Scientist: The target is RelE, an addiction module toxin from an unclassified Xanthomonadales bacterium, and the binder is an antibody Fv.

Target sequence: MRRLNLSRSAEKSLRRVPQKPQKQLAEKLLQLSIDPRPADSIKLADSDYFRVRVADYRIVYAFSTTTVEVLLVDHRDQVYRRLPR

Starting design: VH: EVQLQESGPSLVKPSQTLSLTCSVTGDSVSSDFWSWIRKFPGNKLEYMGYIFYGDITGYHPSLKSRISITRDTSKNQYYLQLNSVTTEDTATYYCARYPFDYWGQGTSVTVSS VL: DIVLTQSPATLSVTPGDSVSLSCRASQSISTYLHWYQQKSHESPRLLIKYASTRESGIPSRFSGSGSGTDFTLSINSVETEDFGMYFCQQLKSSNFTFGGGTKLEIK

Computed backbone of the complex, before any changes:
Amino acid sequence: MRRLNLSRSAEKSLRRVPQKPQKQLAEKLLQLSIDPRPADSIKLADSDYFRVRVADYRIVYAFSTTTVEVLLVDHRDQVYRRLPR
Amino acid sequence: EVQLQESGPSLVKPSQTLSLTCSVTGDSVSSDFWSWIRKFPGNKLEYMGYIFYGDITGYHPSLKSRISITRDTSKNQYYLQLNSVTTEDTATYYCARYPFDYWGQGTSVTVSS
Amino acid sequence: DIVLTQSPATLSVTPGDSVSLSCRASQSISTYLHWYQQKSHESPRLLIKYASTRESGIPSRFSGSGSGTDFTLSINSVETEDFGMYFCQQLKSSNFTFGGGTKLEIK
């Protein structure tokens, strides 16, 4: 069982999302806290990050045995420009 | 270490608004999911809804038109507001933290004329 | 919505008996199911998480099994403190539906 920690950037982005996809994102984040490797998750190359899709948005995250660390929540066209090196 | 405590009225008249407070110590209500759950006479449990980062809420479909969950991070409290109550809302109300490992003690609310 | 059906509604036993409580889901919930005990005038107590993982501090006489739609809570050699209500809860969807409960009572 994992606690969710959103980065400041992810939290800020989530607040700006329109209401309907915002609720879908919150529900997906809840599912990740239960199972951080759902069937639709993809490991990002050369990183410890994973990605899942919700509508036109992407969630980029990492996880441990106790936490899910959410790095980014962003529109599909922008998410990769914001990944750290 | 994490503690939740419900407070509010024990008696509410039909058609009025039920307002409850959950006071939290040992954790911040600004993170993760914070929930309201109720137990009806006859021992039936109903998940009512949650509040999450960015004040995002999710509600049980049958309650969606009359429920509101809010928070005050400066007081480390979150709240339940249930409008237009009827006798069918008589229950024990619990606050709980996801993944439901910590619960408040519960507060009994009777809706009666 | 996912419906959880618990059976039996009531189970009357003598201390020392071993029992099994059933929870059936209306659709697959994988292993996303918790079991709770609730005694009179107390809050629910988490016993088993994710179908089979015992919560810290829960006696080993409690065990859970199952996946998909059929789940079982087993109590080996019931003790007097075990009487009360038992609930299952699904965590597959965000409405977190509870079962109707099984009352475990003294025969």

Where does the antibody sit?

Colleague: On the target's N-terminal strand and the helices that follow it. The structures here are computed, so every effect on binding is a prediction rather than a measurement. H: and L: mark the antibody's heavy and light chains, each numbered sequentially, and residues without a prefix are the target's. Each variant is compared with the reference, the best design so far.

Scientist: H:G54, in CDR-H2, only grazes E11 and R15. What does H:G54N do?

Colleague: It outperforms the starting design in silico and becomes the reference. The asparagine hydrogen-bonds to the E11 backbone and to R15, and rests against R15. Its amide probably reaches polar partners that glycine cannot. Elsewhere, H:Y53 gains a hydrogen bond to the L6 backbone and H:Y50 one to E27, while H:D32 takes up packing on L4 and H:F33 gives it up.

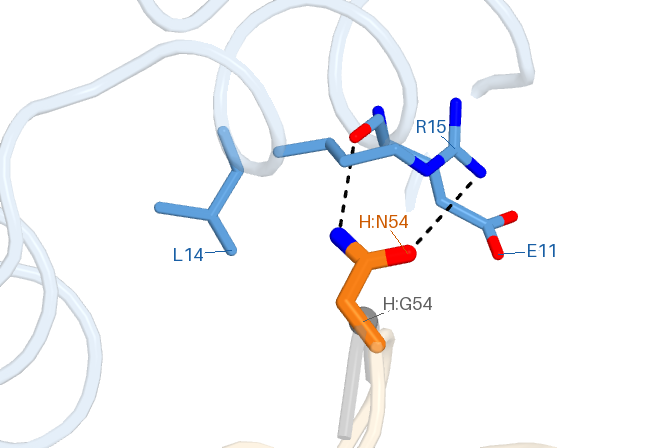
H:G54N beside E11, L14 and R15, with the old side chain gray, the new one orange and target residues blue. Only one of the repeated predictions is pictured each time, with dashes for its possible hydrogen bonds; some don't hold up in repeat predictions, and the text doesn't count them.

Scientist: H:F33, in CDR-H1, lies against L30. How does H:F33W fare?

Colleague: The swap is predicted to be severely damaging. Tryptophan touches L4 and L29 as well as L30, but H:D32 loses its hold on L4, backbone hydrogen bond included, and H:Y53 loses its bond to the L6 backbone. The double ring may push its neighbors off the target's strand.

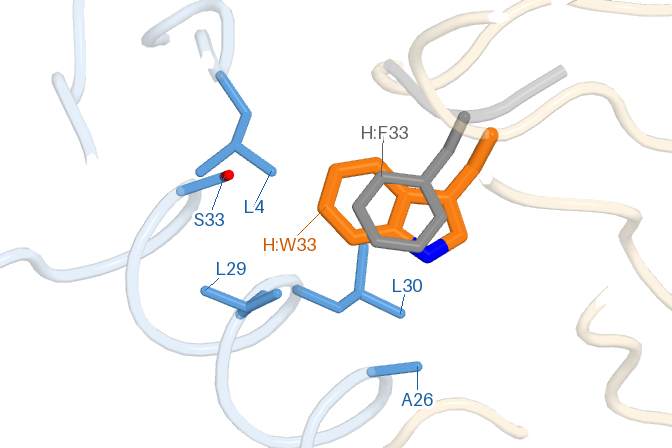
H:F33W with L4, A26, L29, L30 and S33.

Scientist: In CDR-L1, L:H34 contacts M1. What happens with L:H34M?

Colleague: That variant underperforms in silico. The methionine finds no lasting contact with the target, and the distant backbone hydrogen bond between H:T57 and K23 also disappears. A rigid ring may support M1 better than a flexible chain does.

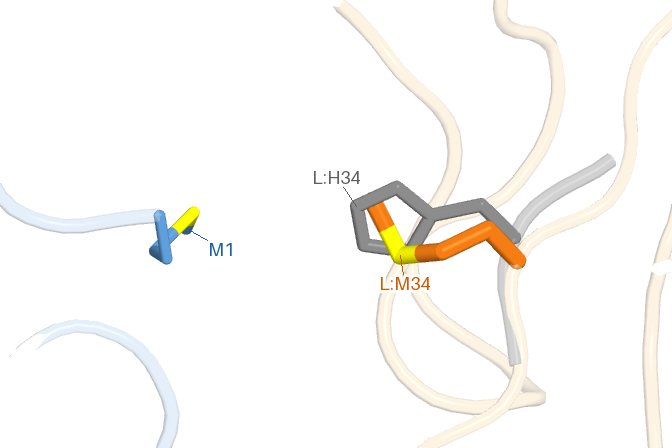
L:H34M near M1.

Scientist: H:Y98, in CDR-H3, touches M1, L30 and S33 and hydrogen-bonds to S33. What about H:Y98H?

Colleague: It is predicted to stabilize the complex, so the reference now carries H:G54N/H:Y98H. Histidine keeps M1, gives up L30 and S33, and hydrogen-bonds to R3 through its own backbone. Meanwhile H:F33 gains contact with L29, H:Y50 with L30 and L:F96 with I34. The smaller ring plausibly lets the surrounding aromatics settle closer to the helix.

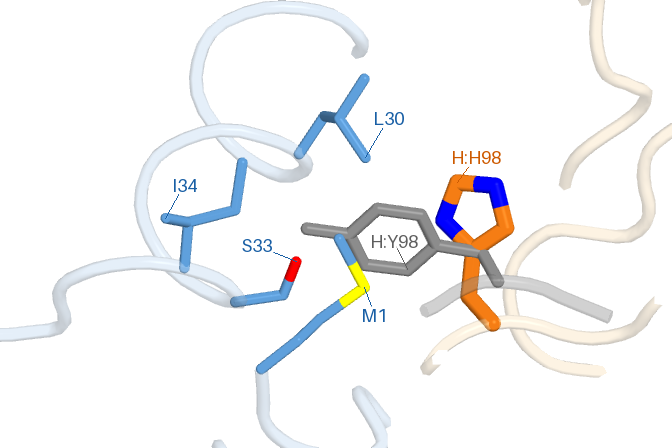
H:Y98H with M1, L30, S33 and I34.

Scientist: L:S94, in CDR-L3, hydrogen-bonds to E27. Does L:S94T change anything?

Colleague: It is predicted to be tolerated, with no clear gain, so serine stays. Threonine keeps the bond and adds contact with L30, while L:Y50 and L:L91 slip off I34. Those changes may cancel.

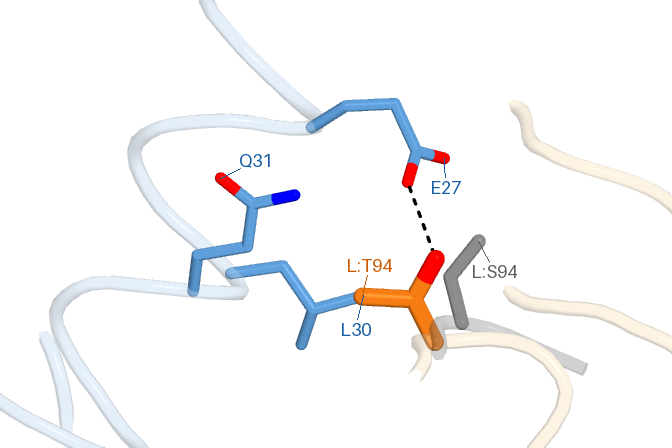
L:S94T with E27, L30 and Q31.

Scientist: H:S31, in CDR-H1, has no consistent contact with the target. What comes of H:S31K?

Colleague: In silico it performs on a par with the reference and is not kept. The lysine finds no steady partner either, so its charge presumably counts for little here.

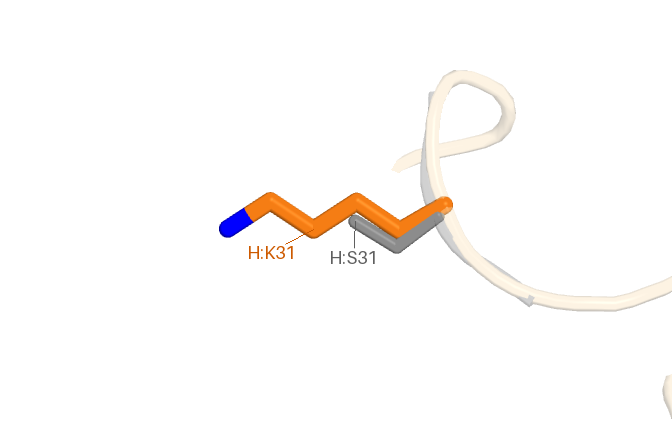
H:S31K, with no target residue close enough to draw.

Scientist: Its neighbor H:S30 also stays clear of the target. And H:S30A?

Colleague: The predicted effect is neutral, and the reference stands. Alanine makes no stable contact, and the serine hydroxyl appears dispensable.

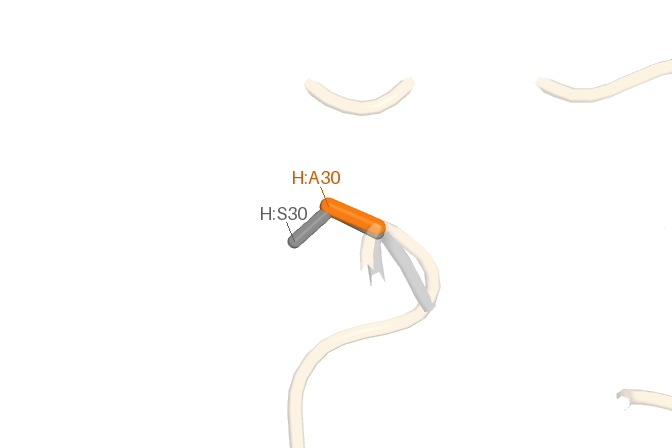
H:S30A, with no target residue in drawing range.

Scientist: What if that same unengaged serine takes a branched side chain, H:S30T?

Colleague: Again the variant matches the reference in silico without replacing it. Threonine does not engage the target, which suggests that this position is indifferent among small side chains.

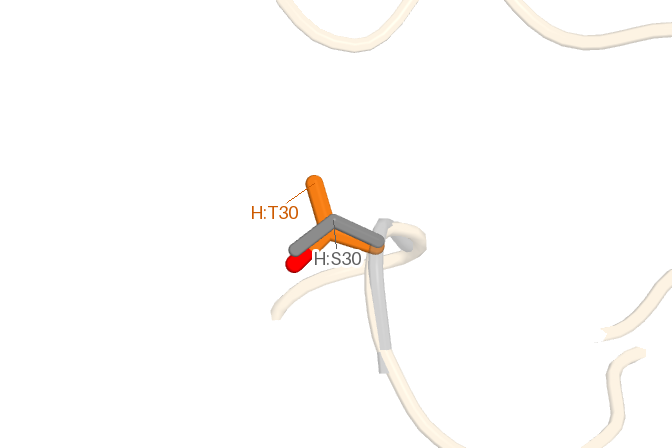
H:S30T, with no target residue near enough to show.

Scientist: H:F33 now rests on both L29 and L30. How does H:F33Y compare?

Colleague: It is predicted to be tolerated but no better, so phenylalanine remains. Tyrosine keeps both leucines and hydrogen-bonds to the backbone of A26 and L30. Burying a hydroxyl costs it its water, which may offset the new bonds. Given the tryptophan result, the site seems to suit a single ring.

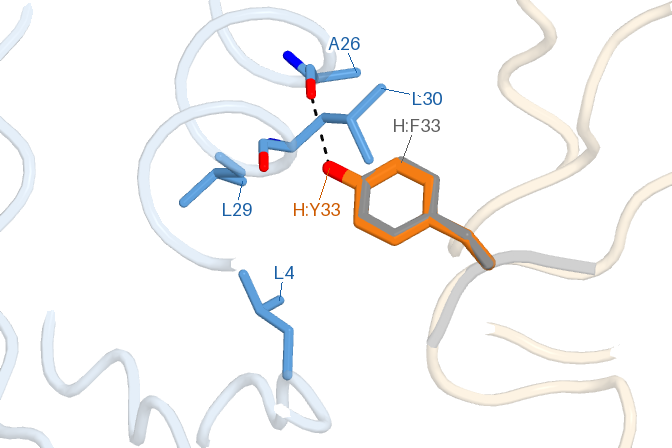
H:F33Y with L4, A26, L29 and L30.

Scientist: H:Y50, in CDR-H2, hydrogen-bonds to E27 and lies against E27 and L30. What does H:Y50W give?

Colleague: The complex is predicted to be about as stable as before, and the swap is left out. Tryptophan sits on A26 and L30, and the hydrogen bonds to E27 from both this position and L:S94 vanish. Either the broader ring compensates or those bonds contribute little.

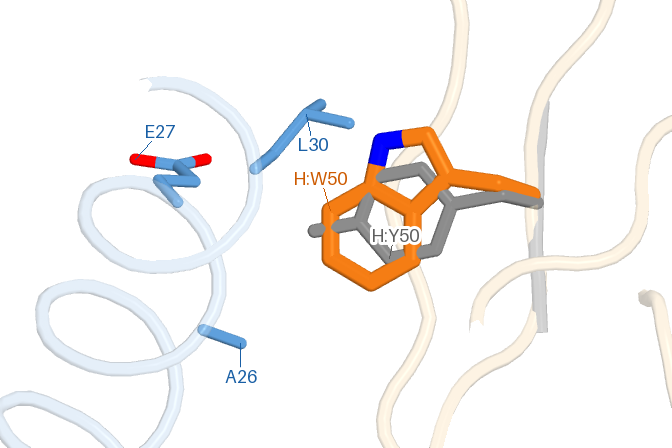
H:Y50W with A26, E27 and L30.

Scientist: H:D27, in CDR-H1, forms a salt bridge with R3. What about H:D27E?

Colleague: It neither outperforms nor underperforms in silico, so aspartate stays. Glutamate preserves the bridge, although L:Y50 loses its packing on I34. There is apparently room for either acid to reach the flexible arginine.

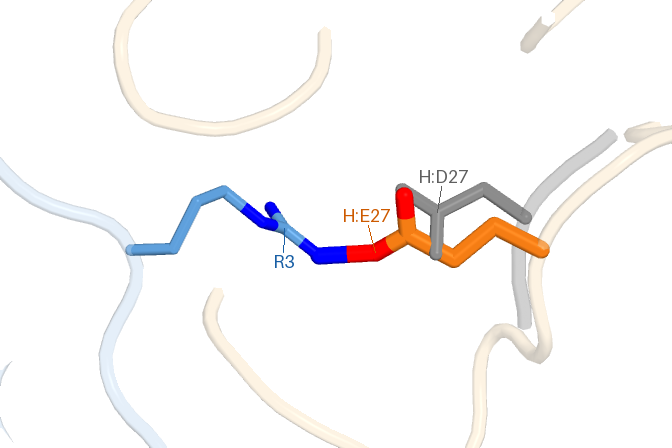
H:D27E beside R3.

Scientist: L:Y32, in CDR-L1, touches I34 and D35 and hydrogen-bonds to D35. What follows from L:Y32F?

Colleague: Dropping the hydroxyl is predicted to be tolerated, with the reference unchanged. Phenylalanine still touches both residues but cannot make the hydrogen bond, so that bond seems to add little.

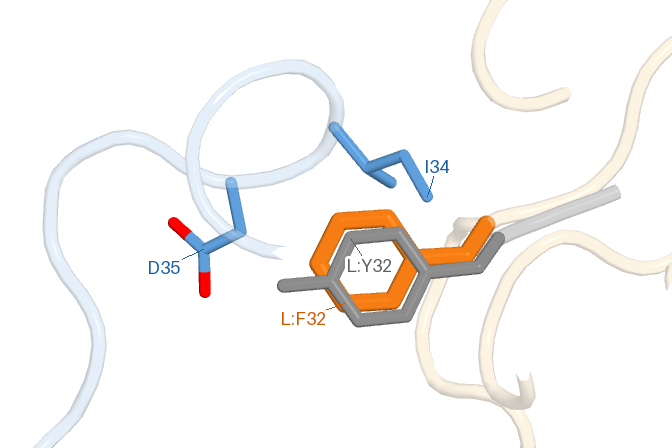
L:Y32F with I34 and D35.

Scientist: L:F96, in CDR-L3, packs against M1, L30 and I34. How does L:F96R do?

Colleague: It is predicted to destabilize the complex. Arginine retains only L30, and L:S94 loses its bond to E27. The likely problem is a charged group replacing a ring that covered several nonpolar side chains.

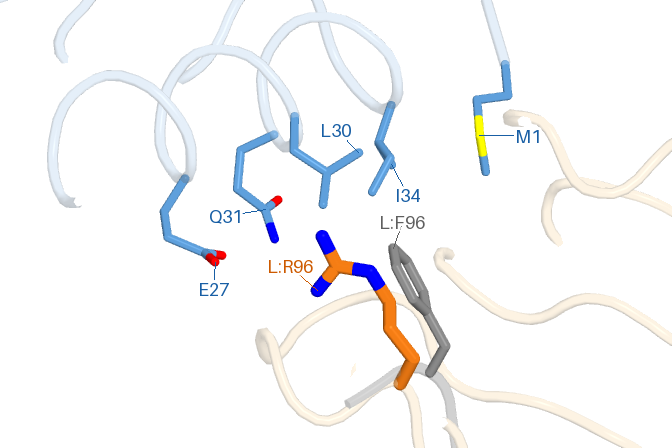
L:F96R with M1, E27, L30, Q31 and I34.

Scientist: H:D32, in CDR-H1, rests on R3 and L4, with a salt bridge to R3 and a hydrogen bond to the L4 backbone. What happens with H:D32E?

Colleague: The variant underperforms by a wide margin in silico. Glutamate makes the same contacts, so they don't explain it. However, H:N54 loses its bond to the E11 backbone, and the H:H98 backbone loses its bond to R3. Fitting in an extra methylene may shift the heavy-chain loops against the target.

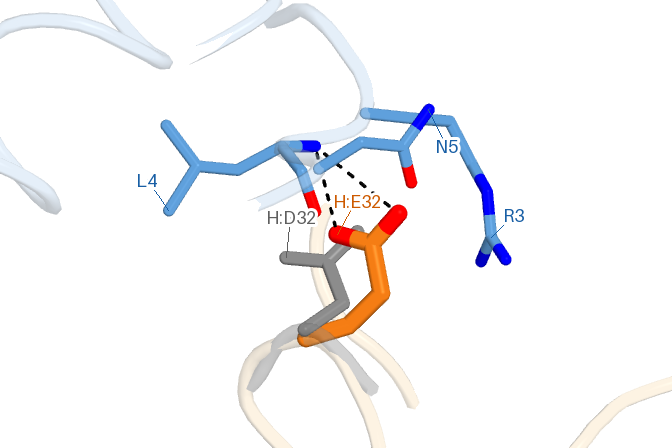
H:D32E with R3, L4 and N5.

Scientist: Back at L:S94, with its hydrogen bond to E27, what does L:S94Y do?

Colleague: That swap is predicted to be damaging. Tyrosine lies against E27, L30 and Q31 without the hydrogen bond. H:Y50 loses its own E27 bond and its L30 contact, and H:F52 comes off L6. Since threonine was tolerated here, and H:Y50W shed the E27 bonds without penalty, crowding is the likelier cause.

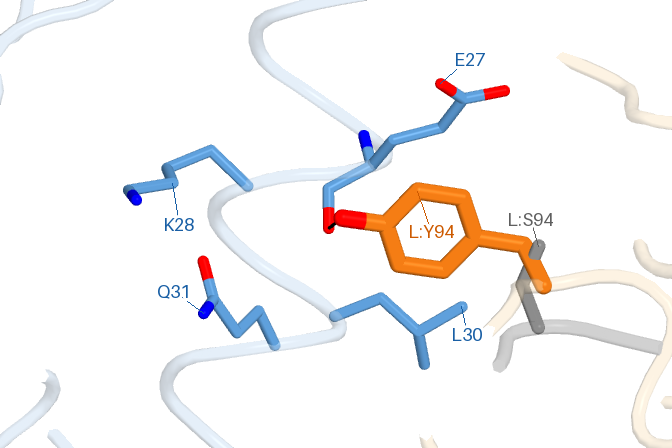
L:S94Y with E27, K28, L30 and Q31.

Scientist: H:F52, in CDR-H2, nestles among L4, L6, A26 and L29. And H:F52W?

Colleague: It is predicted to destabilize the complex greatly. Tryptophan keeps those contacts and adds L14, and H:H98 picks up L30. But H:F33 shifts from L29 to L4, H:D32 stops packing on L4, and H:Y53 loses its bond to the L6 backbone. The pocket is probably already full with phenylalanine, so a larger ring displaces its neighbors.

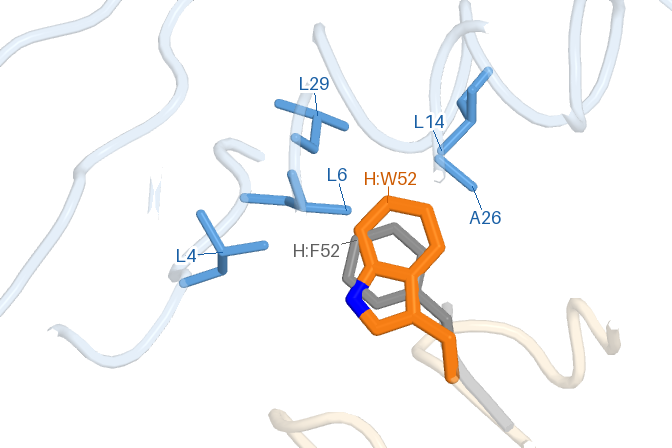
H:F52W with L4, L6, L14, A26 and L29.

Scientist: L:Y32 still touches I34 and D35 and hydrogen-bonds to D35. What about L:Y32R?

Colleague: It comes out level with the reference in silico, and tyrosine stays. Arginine keeps I34, forms a salt bridge with D35 and hydrogen-bonds to Q31. Tyrosine, phenylalanine and arginine all touch I34, which may matter more than how they meet D35.

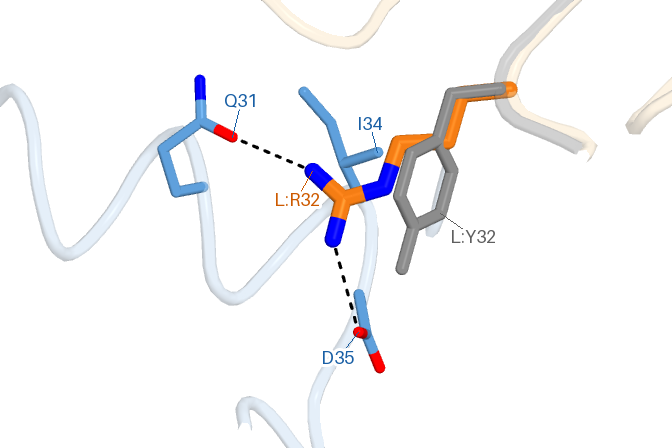
L:Y32R with Q31, I34 and D35.

Scientist: H:T57, in CDR-H2, hydrogen-bonds to K23 through its backbone. What is the effect of H:T57A?

Colleague: It is predicted to be tolerated, without an advantage, and is not adopted. Alanine makes the same bond, presumably because it requires no particular side chain.

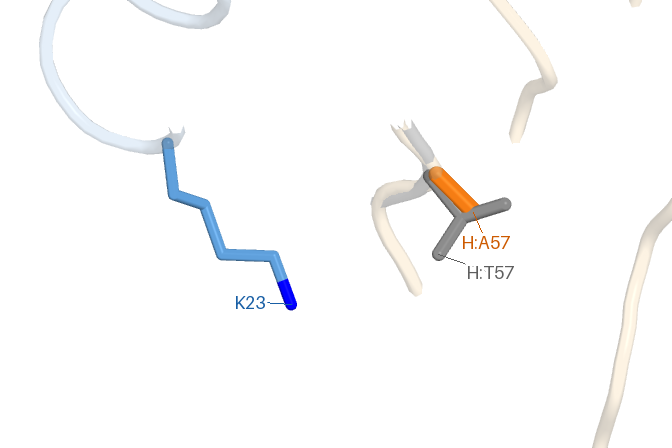
H:T57A beside K23.

Scientist: Which design comes out best overall?

Colleague: The one carrying H:G54N/H:Y98H. It far outperforms the starting design in silico, and its interface is predicted with confidence.

Final design: VH: EVQLQESGPSLVKPSQTLSLTCSVTGDSVSSDFWSWIRKFPGNKLEYMGYIFYNDITGYHPSLKSRISITRDTSKNQYYLQLNSVTTEDTATYYCARHPFDYWGQGTSVTVSS VL: DIVLTQSPATLSVTPGDSVSLSCRASQSISTYLHWYQQKSHESPRLLIKYASTRESGIPSRFSGSGSGTDFTLSINSVETEDFGMYFCQQLKSSNFTFGGGTKLEIK

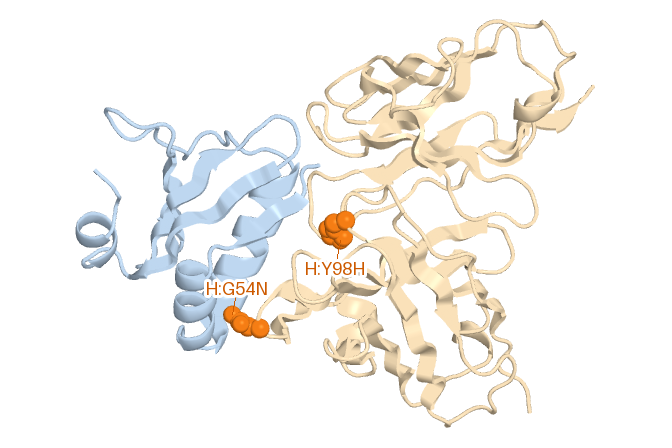
The final complex, with the target pale blue, the binder pale orange and the side chains that differ from the start as orange spheres.

Scientist: So what does this target want from a binder?

Colleague: The predictions favor well-sized rings over its nonpolar surface. That means phenylalanine at H:52 among L4, L6, A26 and L29, phenylalanine or tyrosine at H:33 against L29 and L30, and phenylalanine at L:96 over M1, L30 and I34. Beside M1, histidine is preferred to tyrosine at H:98 and to methionine at L:34.

Among the polar contacts, they favor aspartate specifically at H:32, holding R3 and the L4 backbone, and asparagine at H:54, reaching R15 and the E11 backbone. Either acid serves at H:27, and a small hydroxyl side chain suits L:94. H:30, H:31, H:50, H:57 and L:32 accept the swaps tried without gaining from them.

They disfavor arginine at L:96 and extra bulk in close quarters: tryptophan at H:33 or H:52, glutamate at H:32 and tyrosine at L:94. In these models, a larger side chain can keep or add contacts of its own while costing its neighbors theirs, and the most damaging swaps all break hydrogen bonds involving the backbone.